The target, a MarR-family DNA-binding transcriptional regulator from Arachidicoccus: MQNTMEDKLKNIEFPEFKNDFHMVRLSIFLTESWLMESVRKFFDEFDITAQQYNIMRIVEASEVPLSILQIREKMLEKMCDASRLIDRLILKELVIKKVSVIDKRLVEVYITEKGLELLAEIKGKVSALEKPIRDNISEEEAATLCALLSKMRGSEPEICC

The starting design, a 63-residue minibinder: SSGAQERLLRASLAAILRAAERRRAGEEDTEGENRVARNMASTILEYYDSSEELRETIRELMR

Computed backbone of the complex, before any changes:
Amino acid sequence: MQNTMEDKLKNIEFPEFKNDFHMVRLSIFLTESWLMESVRKFFDEFDITAQQYNIMRIVEASEVPLSILQIREKMLEKMCDASRLIDRLILKELVIKKVSVIDKRLVEVYITEKGLELLAEIKGKVSALEKPIRDNISEEEAATLCALLSKMRGSEPEICC
Amino acid sequence: SSGAQERLLRASLAAILRAAERRRAGEEDTEGENRVARNMASTILEYYDSSEELRETIRELMR
């Protein structure tokens, strides 16, 4: 199964690289993949995904109950299936649905006490998301990297940072 | 250097494989991992056009 594909990848021969700009492009995408894996591992310890965490934060921060459509509009990744993510949060007792008393066609989402407790726990540990980067490069190297990435996009570094 | 380039390519293929394994296991892609894997795959294929085995392997991974 996976061992056969791993054997193929192990034995593949590569031609010599001829274009450093493709190396930069590939390196950036690999780094994005690596950061995404770090975020997944962090939230796996709480048995939720990052998008589920985002939904809980949206619901917690709102002064008024939100419909599923309103939650979706506030999400950074709009292509996610917000309804399916909310259903999974309900199964974990982190949120609940109620029919709106104002408009009985609307279903509103509320965070539970268990959900609030989980958010508080995660908030106390969120600095761990920086650790993979902090462990491998210095503050000076991080500043240089940010400057090079800005230069590549044609932007000067921002002074507010 | 060719050593650093080979390490980057092997790491990228391993990351593409891990994304494929999660997808085939039915894991929901809430973070856009399949998009990033596709971007890596496209970059590799644009850079390496001479290996039929590599092209076929990446197509299989992206299915």

The binder's three helices meet a largely hydrophobic target surface that includes Met5, Leu9, Ile12, Phe14, Phe17, Leu26 and Phe29. The loop between its first two helices lies near the target's Gln51, Arg84 and Arg88. None of these binders has been made or tested, so all structures and outcomes are computed. Each trial makes a substitution in the working design, the best binder up to that point.

Problem: Will the target be bound less tightly after p.Glu27Ala?

Solution: No, it is predicted to be bound far more tightly. Neither glutamate nor alanine at this loop position touches the target steadily, so the effect is probably indirect. The binder's Glu28 gives up a salt bridge to target Arg84 but hydrogen-bonds to Gln52 and packs against Arg88, while the binder's Asp29 gains a hydrogen bond to target Thr49. Removing one of several adjacent acids may let the loop settle differently. Ala27 enters the working design.

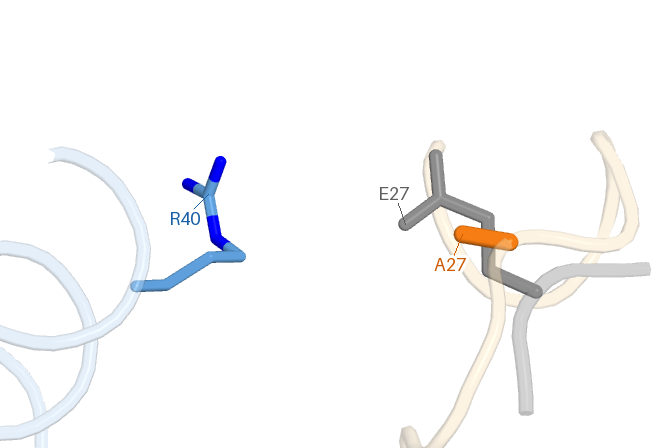
The p.Glu27Ala substitution near target Arg40, with the old side chain in gray, the new one in orange and target residues in blue. Throughout, dashed lines are the polar contacts of just the one model drawn; the description keeps to bonds found in a majority of the models.

Problem: How does p.Tyr47Met alter the way the binder recognises the target?

Solution: Predicted recognition improves. In helix 2, tyrosine lay against the target's His22 and Arg25, hydrogen-bonding to the latter. Methionine keeps His22 and exchanges Arg25 for Phe17, and the binder's Tyr48 gains a hydrogen bond to the backbone of target Pro15. A flexible, nonpolar chain may fit between these rings better than a rigid phenol. Met47 is carried forward.

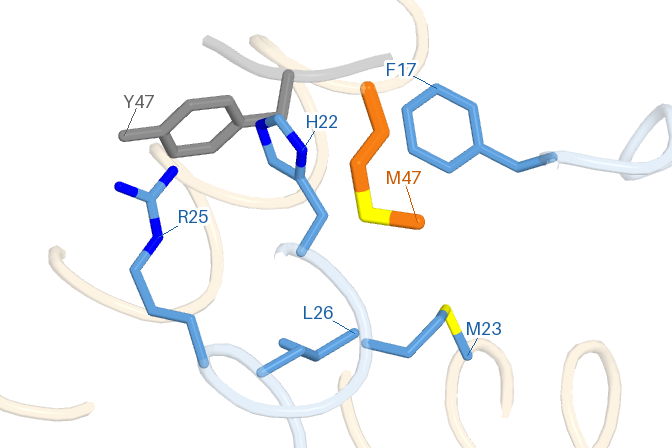
The p.Tyr47Met substitution with target Phe17, His22 and Arg25.

Problem: Does p.Leu17Glu weaken binding?

Solution: No, predicted binding looks unaffected. Leucine in helix 1 packs against the target's Met5 and Leu9, which glutamate only grazes. That this costs so little suggests the contact is dispensable. The working design keeps Leu17.

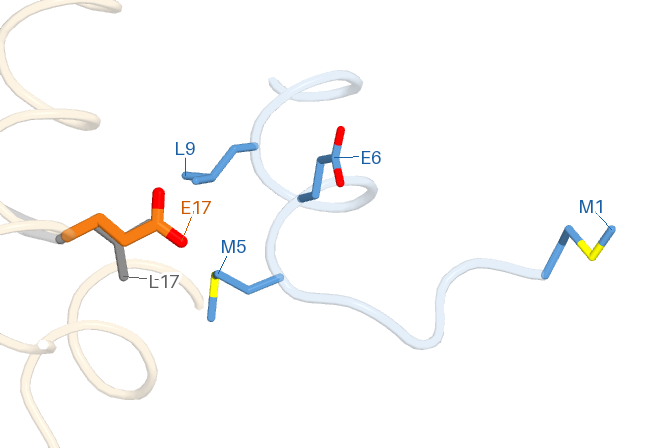
The p.Leu17Glu substitution with target Met5, Glu6 and Leu9.

Problem: Is p.Thr57Leu an upgrade?

Solution: No, the prediction makes it more of a sidegrade. Threonine in helix 3 rests on target Ile12, and the larger leucine reaches Lys8 as well. However, the binder's Leu54 loses Ile12, and target Leu9 switches partners from the binder's Leu17 to its Leu61. Packing seems to be redistributed with no net benefit, and Thr57 stays.

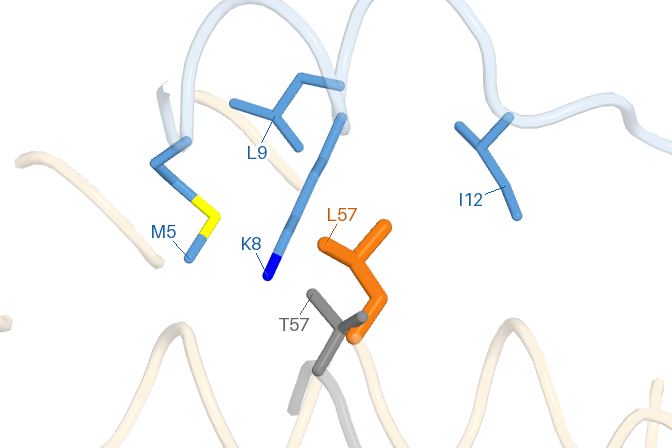
The p.Thr57Leu substitution with target Lys8, Leu9 and Ile12.

Problem: In your opinion, does p.Leu61Lys push the binder's affinity up or down?

Solution: Down, according to the prediction. Leucine near the end of helix 3 covers target Met5, whereas lysine leaves it and merely brushes target Lys8. The binder's Leu54 also loses target Ile12. Replacing a hydrophobic contact with a positive charge near another lysine is a likely cause. Leu61 is retained.

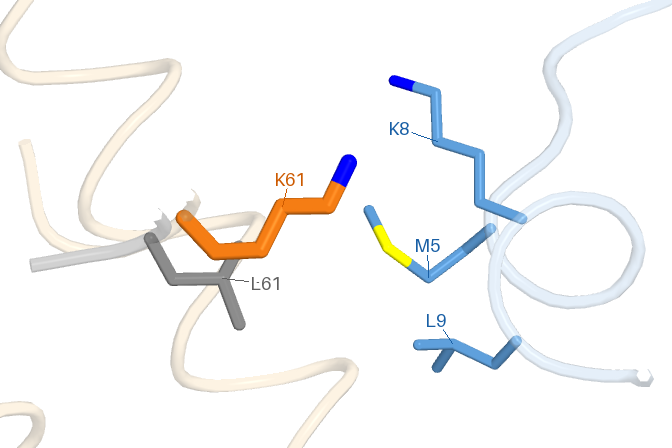
The p.Leu61Lys substitution with target Met5, Lys8 and Leu9.

Problem: What happens to binding if we go with p.Leu54Val?

Solution: Very little is predicted to change. Leucine in helix 3 touches the target's Ile12 and Phe14, and the shorter valine keeps only Phe14. Farther away, the binder's Asp29 gains a salt bridge to target Arg84. A smaller hydrophobic residue appears adequate here, but Leu54 remains.

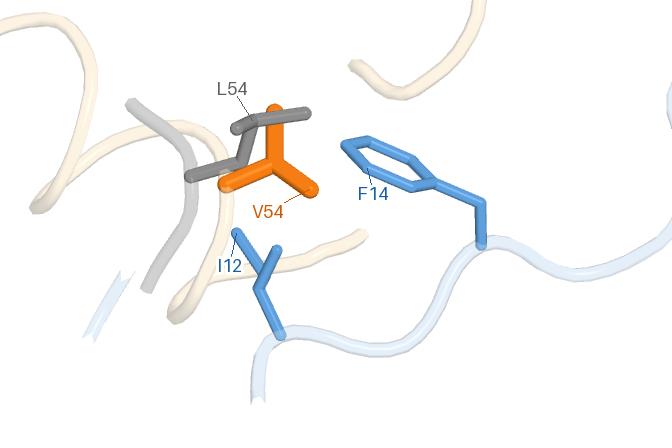
The p.Leu54Val substitution with target Ile12 and Phe14.

Problem: Will the target be bound less tightly after p.Arg22Gln?

Solution: No, more tightly in the prediction. Arginine in helix 1 lay against target Arg40, putting like charges together. Neutral glutamine preserves the packing and adds a hydrogen bond. The backbones of the binder's Glu28 and Asp29 now also hydrogen-bond to target Arg40, and Glu28 forms a salt bridge with target Lys92. Relieving the repulsion plausibly helps the loop close around Arg40. Gln22 joins the working design.

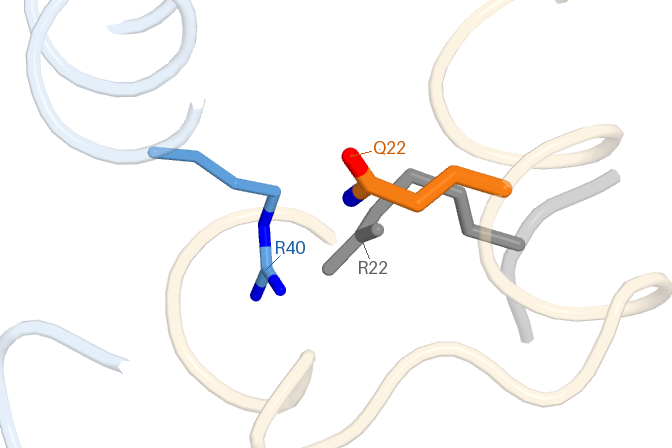
The p.Arg22Gln substitution with target Arg40.

Problem: How does p.Glu21Gln affect the binder's recognition of the target?

Solution: Predicted recognition is essentially unchanged. Glutamate in helix 1 sits close to the like-charged target Glu6, and glutamine removes that pairing while making almost no contact. The repulsion may be mild to begin with, and no new bond replaces it. Glu21 is kept.

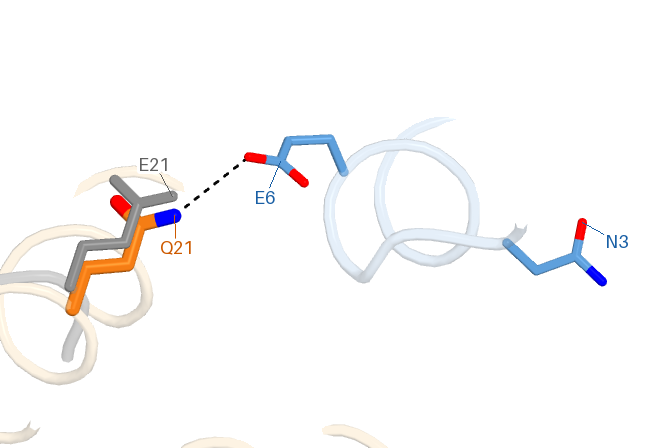
The p.Glu21Gln substitution with target Asn3 and Glu6.

Problem: Does p.Asp29Arg weaken binding?

Solution: Yes, predicted binding is far weaker. This loop aspartate forms a salt bridge with target Arg88, hydrogen-bonds to Thr49 and Gln52, and packs against Thr49 and Leu85, while its backbone bonds to the target's Arg40 and Gln51. Arginine holds none of these, and the binder's Glu28 loses its hydrogen bonds to target Arg40 and Gln52. A long, positive side chain probably cannot occupy this basic site and dislodges the loop. Asp29 stays.

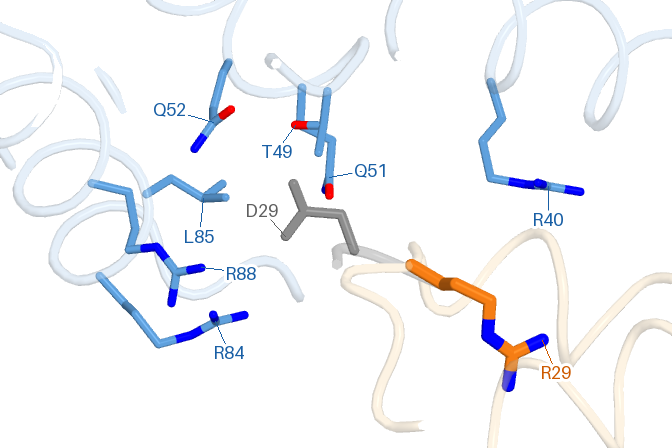
The p.Asp29Arg substitution with target Arg40, Thr49, Gln51, Gln52, Leu85 and Arg88.

Problem: Is p.Ala11Met an upgrade?

Solution: No, it is computed to be roughly an even trade. Alanine in helix 1 scarcely reaches target Leu30, and methionine packs against it. Elsewhere, the binder's Leu61 gains target Leu9 while its Thr57 loses target Met5. The added bulk seems tolerated but unnecessary, so Ala11 remains.

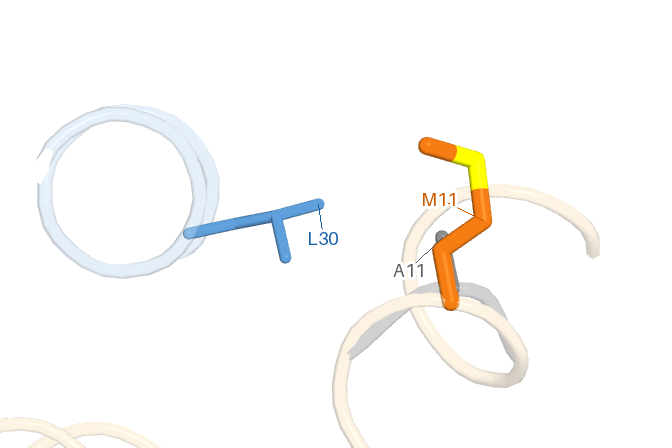
The p.Ala11Met substitution with target Leu30.

Problem: Would you say p.Leu17Gln moves affinity up or down?

Solution: In neither direction, the prediction suggests. Like glutamate before it, glutamine gives up most of leucine's contact with the target's Met5 and Leu9. With both a charged and a neutral polar residue accepted, this helix 1 position appears to contribute little. Leu17 is left in place.

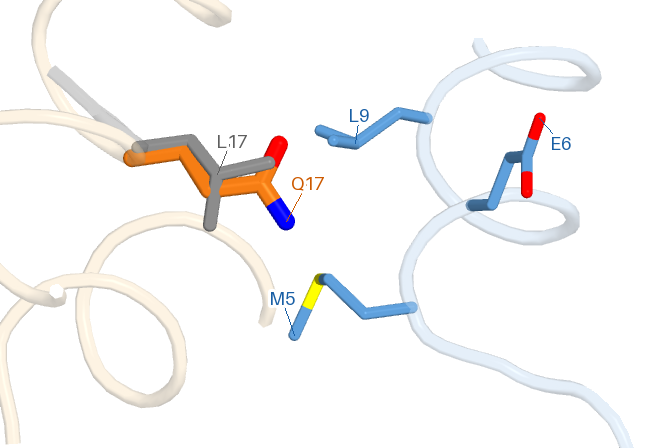
The p.Leu17Gln substitution with target Met5, Glu6 and Leu9.

Problem: What happens to binding with p.Arg18Lys?

Solution: It is expected to stay about the same. Either residue in helix 1 forms a salt bridge with target Glu37. Lysine also packs against that glutamate, but it approaches the like-charged target Lys41, and the binder's Gln22 loses its hydrogen bond to target Arg40. These effects may cancel. The working design keeps Arg18.

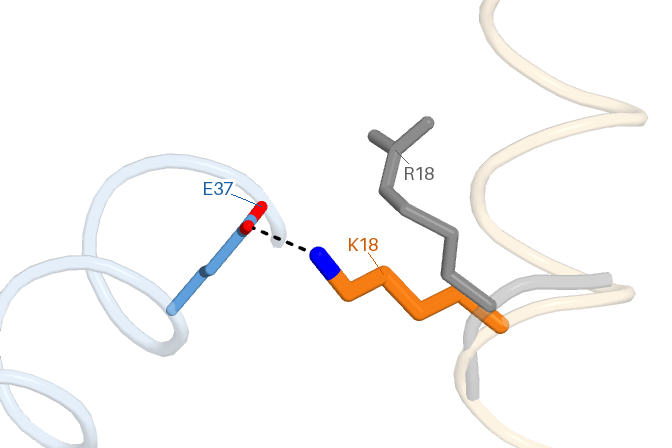
The p.Arg18Lys substitution with target Glu37.

Problem: Will the target be bound less tightly after p.Thr43Ser?

Solution: No, about equally tightly in the prediction. Threonine in helix 2 hydrogen-bonds to target Arg25 and packs against Leu26. Serine, lacking the methyl group, only skims them. The lost contacts do not explain the even result, though other binder residues still engage both partners. Thr43 is retained.

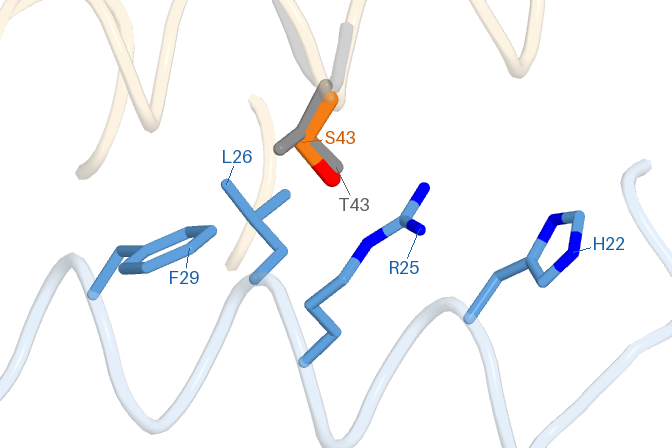
The p.Thr43Ser substitution with target Arg25 and Leu26.

Problem: How does p.Thr57Leu alter recognition now that the working design carries Gln22?

Solution: Predicted recognition is again unchanged. Threonine here touches the target's Met5 and Ile12, while leucine touches Lys8 and Ile12. Target Leu9 once more passes from the binder's Leu17 to its Leu61, supporting the idea that extra bulk only rearranges the packing. Thr57 stays.

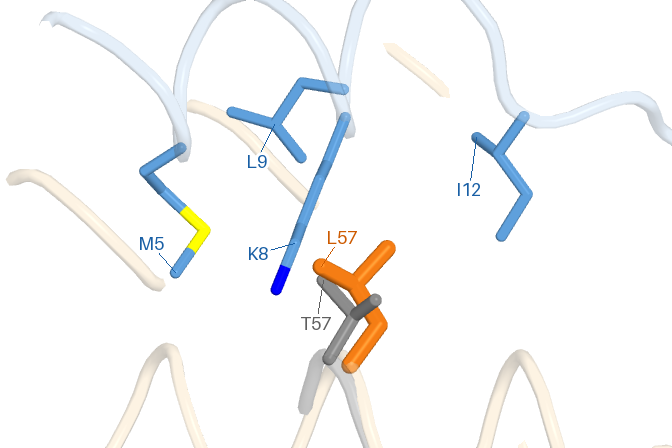
The p.Thr57Leu substitution with target Met5, Lys8, Leu9 and Ile12.

Problem: Does p.Glu60Asp weaken binding?

Solution: No, computed binding holds about level. The shorter acid in helix 3 keeps the salt bridge to target Lys8, although both it and the binder's Thr57 lose contact with target Met5. The binder's Leu61 still covers Met5, which may be enough. Glu60 remains.

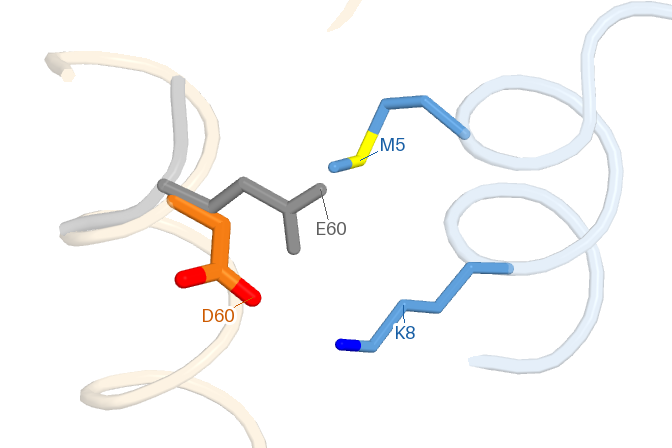
The p.Glu60Asp substitution with target Met5 and Lys8.

Problem: Is p.Arg10Met an upgrade?

Solution: No, it is a predicted downgrade. Arginine in helix 1 packs against target Phe14 and hydrogen-bonds to the backbone of the target's Leu9 and Ile12. Methionine packs against Leu9 and Phe14 but cannot donate those bonds. The binder's Tyr48 also loses target Phe14 and its hydrogen bond to Pro15. Arginine probably helps hold this target loop in position, and it is kept.

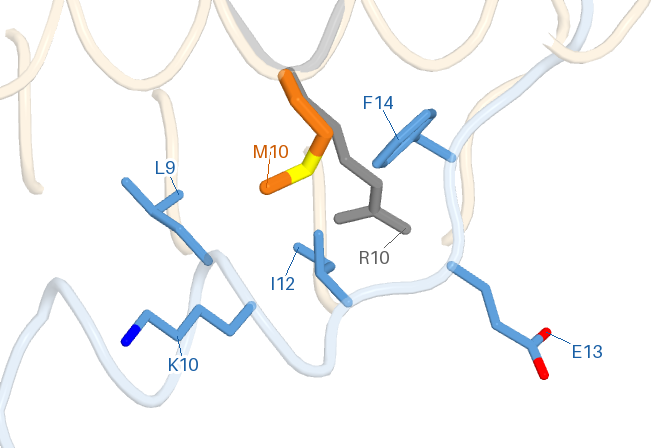
The p.Arg10Met substitution with target Leu9, Ile12 and Phe14.

The best design overall carries p.Glu27Ala/p.Tyr47Met/p.Arg22Gln. It is predicted to bind far better than the starting design, with a confidently modelled interface.

Its sequence: SSGAQERLLRASLAAILRAAEQRRAGAEDTEGENRVARNMASTILEMYDSSEELRETIRELMR

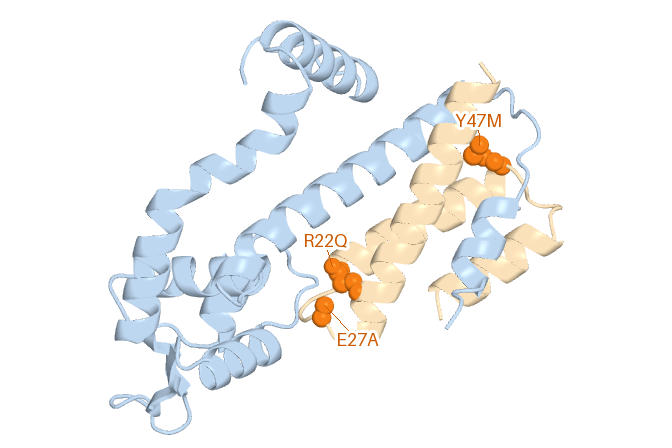
The final complex, with the target in pale blue, the binder in pale orange and side chains that differ from the start as orange spheres.

At the target's basic patch, the predictions favor a short acid at binder position 29, paired with target Arg88 and hydrogen-bonded to Thr49 and Gln52. They also favor alanine over glutamate at binder position 27 and a neutral hydrogen-bonding residue at 22, facing target Arg40. Arginine is best avoided at both 22 and 29.

Along the hydrophobic surface, the predictions favor methionine over tyrosine at binder position 47, against target Phe17 and His22, and leucine over lysine at 61, against target Met5. Binder position 10 prefers arginine, which can bond to the target's backbone, over nonpolar methionine. The binder's Leu8, Leu13, Val36, Met40 and Tyr48 supply further packing, although no trial tests their importance.

Binder positions 11, 17, 18, 21, 43, 54, 57 and 60 accept the substitutions tried with little predicted effect, and added hydrophobic bulk at 11 or 57 brings no gain. Above all, the predictions favor a well-seated acidic loop with no positive charge crowding the target's arginines.